# Nanobody variants against an Entamoeba rhodanese domain-containing protein

The target is a rhodanese domain-containing protein from Entamoeba, or possibly one domain of it.

Target sequence: MDIEVDYINDEQLIQLMKDEKIKLQIFDVRSSDVGTCVIHGAINYRVTELMKKIPQILEKYHNYNYIVVHCMRSQQRGPKCARALKEAFITSKYFSTSNVSIVILAGGFSNFFNKHFQEEDLFDSIE

Starting nanobody, numbered sequentially along the chain: EVQLVESGGGLVQPGGSLRLSCAASGFDFESYFMSWVRQAPGKGLEWVATIFLDESDKDYVDSVKGRFTISRDNAKKSLYLQMNSLRAEDTAVYYCAKFGGGKGGDFRQYRGQGTLVTVSS

All structures and binding outcomes here are computed predictions, and none has been measured in an experiment.

1. With T50L, in CDR2, the modelled interface deteriorates sharply from the starting design. The binder's Thr50 forms a hydrogen bond with target Asn114, whereas the leucine variant cannot be placed on the target with any confidence. Leucine is larger and has no hydroxyl, so the lost bond, crowding or both may be responsible. The starting design remains the incumbent.

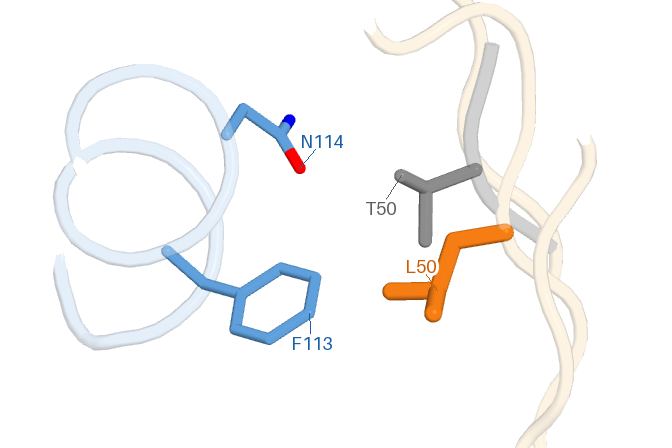
T50L is shown beside target Phe113 and Asn114, with the old side chain in gray, the new one in orange and the target's residues in blue. The close-ups each come from a single predicted structure, whose polar contacts are dashed; the text counts only contacts that most of the models share.

2. The CDR1 swap Y32L comes out behind in the prediction. The binder's Tyr32 rests against target Thr36, and leucine does the same, so the contacts do not explain the difference. The flat ring or the hydroxyl of tyrosine may suit this polar loop residue better than a branched hydrocarbon does. Tyr32 stays.

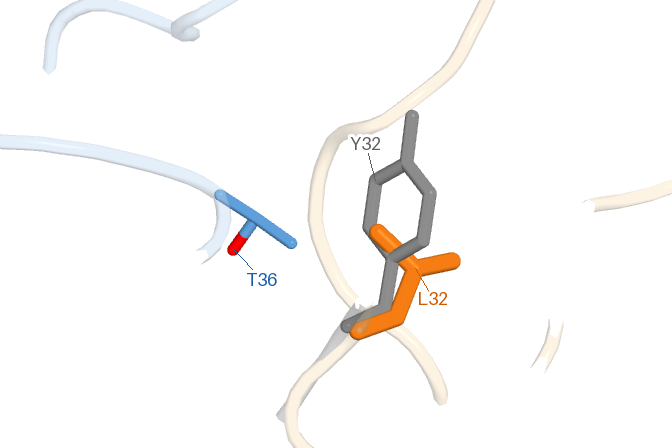
Y32L is shown with target Thr36.

3. G101I, in CDR3, underperforms in silico. The backbone of the binder's Gly101 makes a hydrogen bond to target Ser125. Isoleucine lies against target Ser125 and Glu127 but loses that bond. A plausible reading is that a purely hydrophobic side chain, set against a hydroxyl and a carboxylate, is poor compensation for a polar interaction. The swap is dropped.

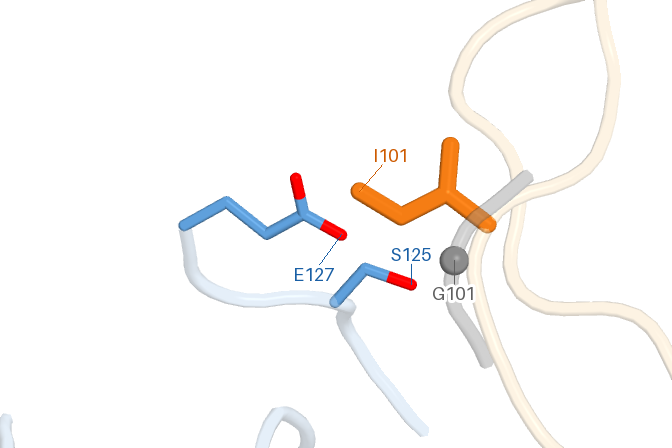
G101I is shown with target Ser125 and Glu127.

4. D106K reverses a charge in CDR3, and the modelled interface improves. Both aspartate and lysine hydrogen-bond to target Ser125 through their backbone, so no new contact accounts for the gain. Longer-range electrostatics may, because this stretch of the target carries Glu120, Asp124 and Glu127, which should favor a positive neighbor over a negative one. The Lys106 variant becomes the incumbent.

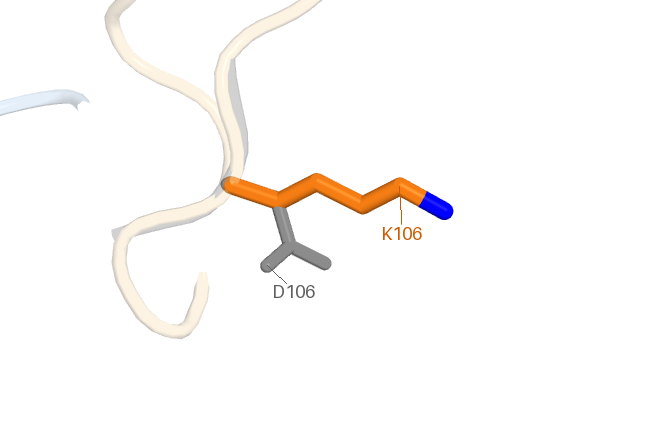
D106K is shown with no target residue near enough to be drawn.

5. At the same position, K106E comes out behind the new incumbent in the prediction. The backbone hydrogen bond from the binder's Lys106 to target Ser125 gives way to a glancing contact. Both acidic residues have now fared worse than lysine here, which supports the inference that negative charge is unwelcome near the target's acidic end. Lys106 is carried forward.

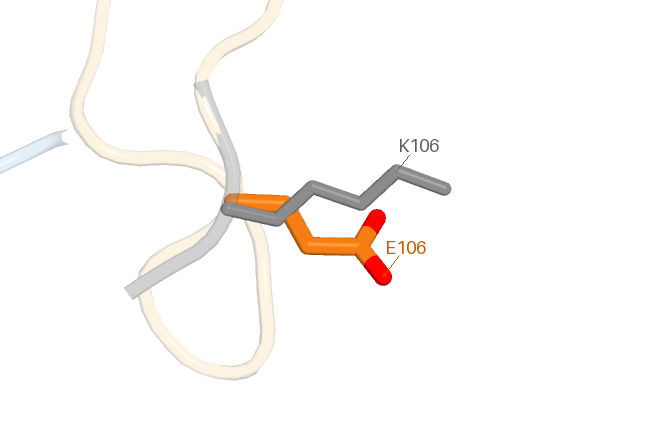
K106E is shown without target residues, as none lies close enough.

6. The CDR2 variant L53H underperforms by a wide margin in silico. The binder's Leu53 sits against Gly35 in a target loop, while histidine leaves that contact and only grazes target Asp33. Glycine exposes a patch of backbone that an aliphatic side chain can cover closely, and a rigid, more polar ring may fit it less well. So small a change in contacts does not fully explain the size of the loss. Leu53 is retained.

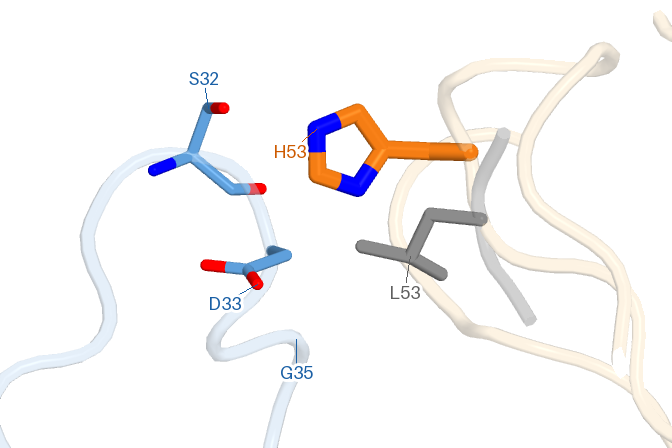
L53H is shown with target Ser32, Asp33 and Gly35.

7. F107G removes a CDR3 side chain, and the modelled interface deteriorates. In the incumbent, the ring of Phe107 nestles among target Cys37, Phe113, Glu120 and Phe123. Glycine offers only a backbone-to-backbone hydrogen bond with target Phe123. The binder's Phe99 picks up contacts with target Cys37 and Phe123, while its Lys106 loses the bond to target Ser125. This rearrangement apparently cannot make up for the missing ring, and the incumbent stands.

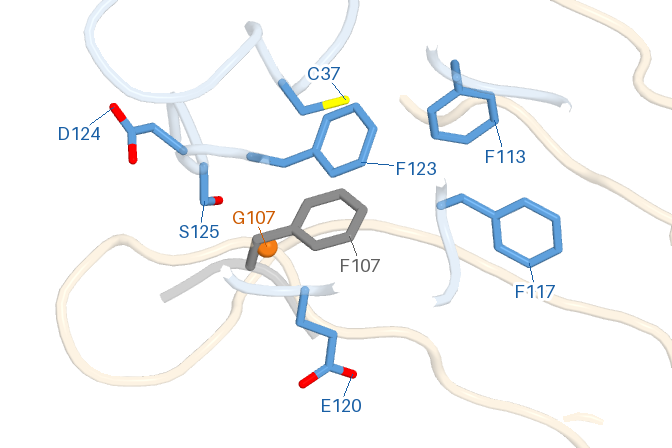
F107G is shown with target Cys37, Phe113, Phe117, Glu120, Phe123, Asp124 and Ser125.

8. T50S, in CDR2, falls far behind in the prediction. Serine keeps a hydroxyl, yet it fails to make threonine's hydrogen bond to target Asn114 and merely brushes target Phe113. The effects spread: the binder's Asp59 loses its salt bridge to target Arg73, and its Phe33 and Phe52 come away from target Gly35 and Ser110, respectively. Binder Asp59 gains a hydrogen bond to target Ser110 and binder Leu45 reaches target Phe117, but these do not rescue the variant. Threonine's methyl group may hold the hydroxyl in position and help seat the surrounding residues. Thr50 stays.

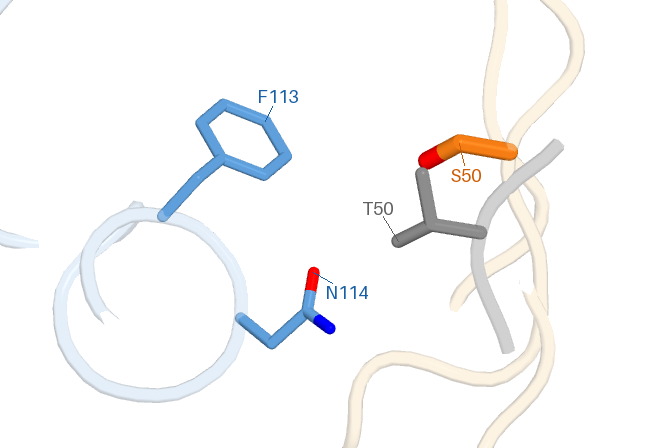
T50S is shown with target Phe113 and Asn114.

9. With F107H, in CDR3, the design underperforms the incumbent in silico. Histidine preserves the contacts with target Glu120 and Phe123 but not those with Cys37 and Phe113, and the binder's Phe33 also parts from target Cys37. Taken with the glycine result, this suggests that the site prefers a large nonpolar surface, which a smaller, polar ring only partly supplies. Phe107 is kept.

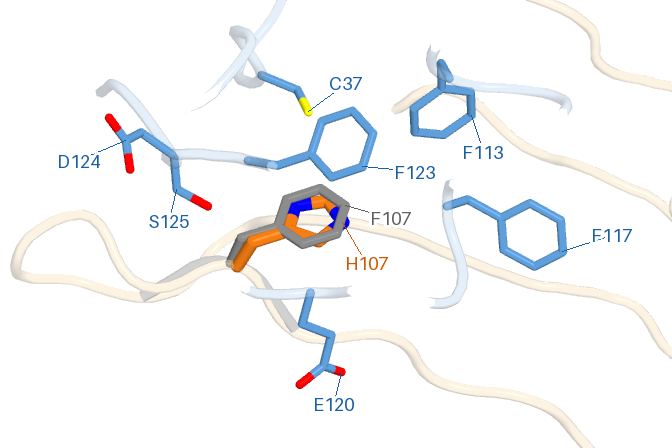
F107H is shown with target Cys37, Phe113, Phe117, Glu120, Phe123, Asp124 and Ser125.

10. The modelled interface deteriorates severely with the CDR2 swap T50R. Where threonine bonds to target Asn114, arginine yields no reliable arrangement of the complex, so there are no new contacts to interpret. A long, charged side chain probably cannot be accommodated here. With leucine and serine also far behind, the position appears to need threonine's combination of compact size, branching and a hydroxyl. The incumbent is unchanged.

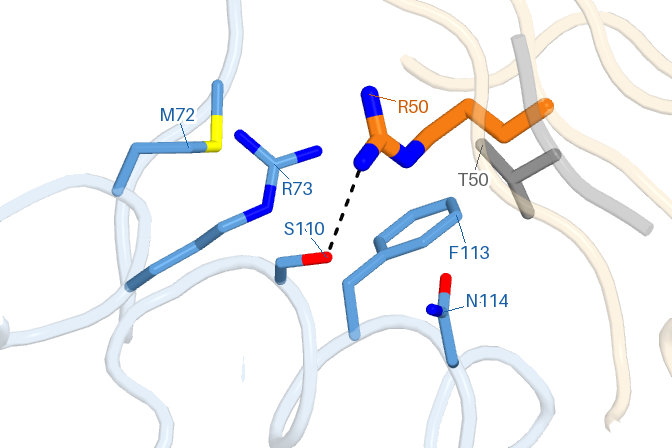
T50R is shown with target Met72, Arg73, Ser110, Phe113 and Asn114.

11. G101R, in CDR3, comes out ahead in the prediction. In the incumbent, the backbone of Gly101 hydrogen-bonds to target Ser125 and Glu127. Arginine lies along both residues, keeps the backbone bond to Glu127 and adds a hydrogen bond to that residue's main chain. Elsewhere, binder Gln109 gains a hydrogen bond to target Gln118. The binder's Phe33 and Leu45 lose their contacts with target Cys37 and Gln118, respectively, and its Lys106 no longer bonds to target Ser125. Isoleucine covers the same target residues without benefit, so the gain probably comes from arginine's hydrogen bonding and positive charge at the acidic end of the target chain. The incumbent now carries Arg101 and Lys106.

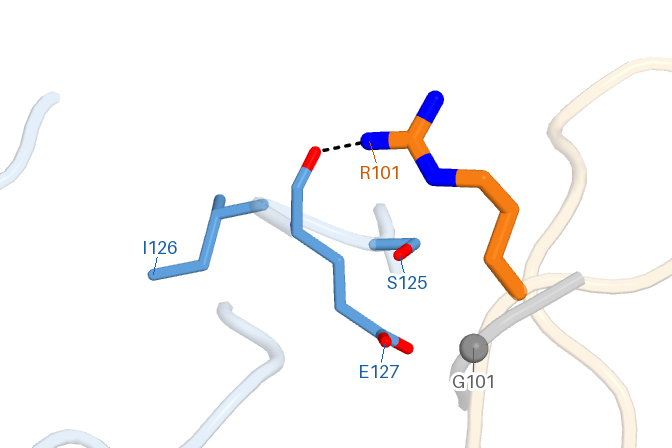
G101R is shown with target Ser125, Ile126 and Glu127.

12. The CDR1 swap E30S leaves the modelled interface about level with the incumbent's. Neither glutamate nor serine makes a lasting contact with the target from this position. Removing a negative charge evidently does not help everywhere on the binder, and the swap is not adopted.

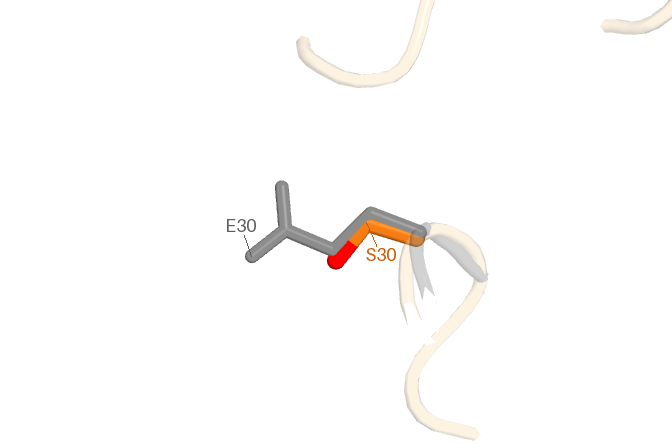
E30S is shown with no target residue close enough to appear.

13. D28T, also in CDR1, performs much like the incumbent in silico. The binder's Asp28 has no consistent partner on the target, and threonine finds none either. This part of the loop seems to lie outside the working interface, where side-chain chemistry matters little. Asp28 remains.

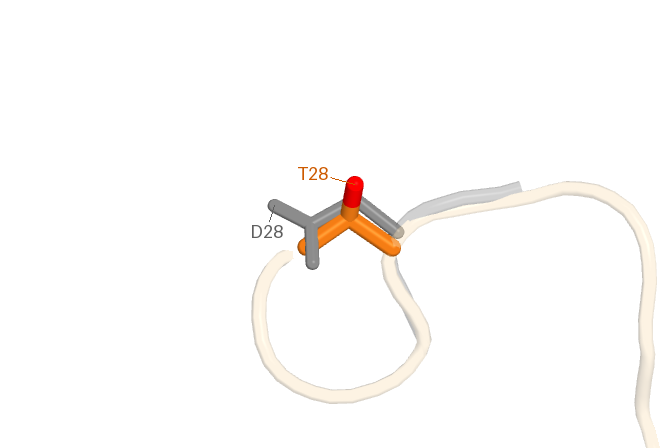
D28T is shown alone, since no target residue is within drawing range.

14. The CDR1 variant S35M outperforms the incumbent in silico. The binder's Ser35 scarcely reaches target Phe113 and Phe117, whereas methionine settles against both rings. Binder Phe33, Leu45 and Thr50 also gain contacts with target Val34, Gln118 and Phe113, respectively. In exchange, binder Phe107 comes off target Phe113, and binder Gln109 loses its hydrogen bond to target Gln118. The likely explanation is that a flexible, nonpolar side chain fills space that serine leaves open beside the aromatic pair. Met35 joins the incumbent.

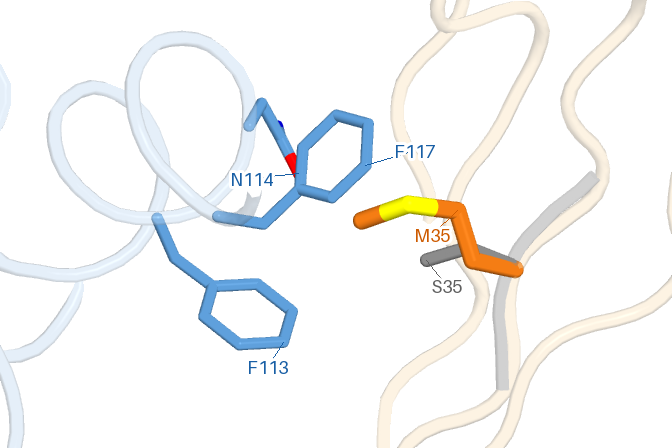
S35M is shown with target Phe113, Asn114 and Phe117.

15. M35F, at the same position, comes out far behind in the prediction. Phenylalanine meets target Phe113 and Phe117 just as methionine does, so the visible differences lie elsewhere. Binder Thr50 loses its contact with target Phe113, binder Arg108 loses a salt bridge to target Glu120, and binder Phe33 now touches target Met72. The rigid ring may be too bulky for a space that methionine can bend to fit, shifting the rest of the interface. Met35 is retained.

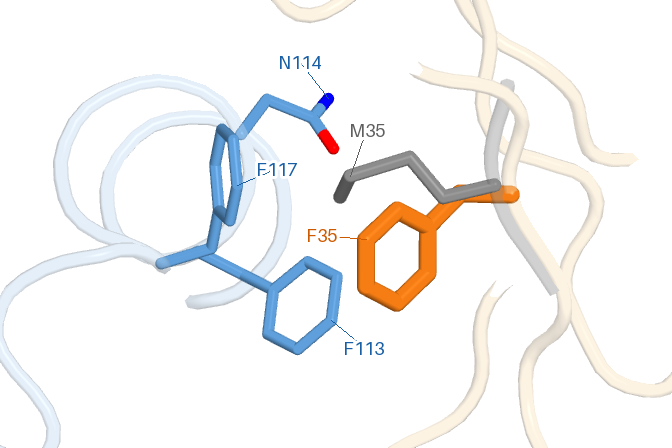
M35F is shown with target Phe113, Asn114 and Phe117.

The best design overall is variant 14, which combines S35M, G101R and D106K. It comes out far ahead of the starting nanobody in the prediction, and its interface is modelled with confidence.

Final sequence: EVQLVESGGGLVQPGGSLRLSCAASGFDFESYFMMWVRQAPGKGLEWVATIFLDESDKDYVDSVKGRFTISRDNAKKSLYLQMNSLRAEDTAVYYCAKFGRGKGGKFRQYRGQGTLVTVSS

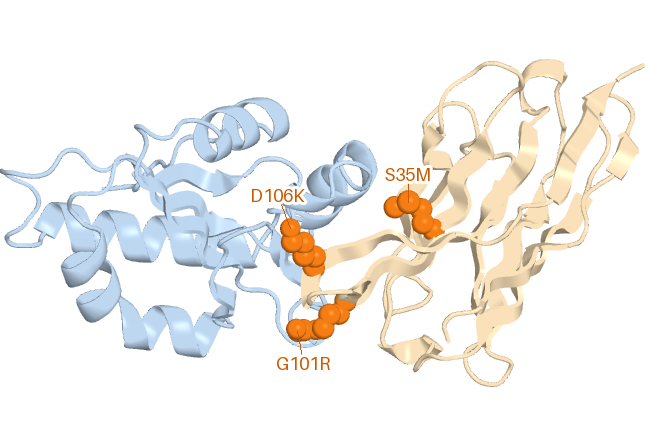
The whole final complex is shown with the target in pale blue, the binder in pale orange and the side chains that differ from the start as orange spheres.

The predictions favor a binder that covers the target's Phe113 and Phe117 with closely fitting, largely nonpolar side chains. In the final model, the binder's Phe33, Met35, Val37, Trp47 and Phe99 supply much of that cover, with flexible methionine preferred to serine or phenylalanine at position 35. Beside them, binder Thr50 bonds to target Asn114 and tolerates none of the replacements tried. Binder position 107 does best with a hydrophobic aromatic ring against target Cys37 and Phe123. Along the target loop from Asp33 to Thr36, leucine is preferred at binder position 53 and tyrosine at 32, the latter also hydrogen-bonding to target Glu127 in the final model.

Around this core, the predictions favor charges matched to the local surface. The binder's Arg101 and Lys106 suit the target's acidic end. Binder Arg108 pairs with target Glu120, and binder Asp57 and Asp59 pair with target Arg73, although no swap tests these salt bridges directly. On the modelled evidence, the binder should avoid an acid at 106, isoleucine at 101, leucine at 32, histidine at 53 and a smaller or more polar residue at 107, along with a bulky ring at 35 or the loss of threonine at 50.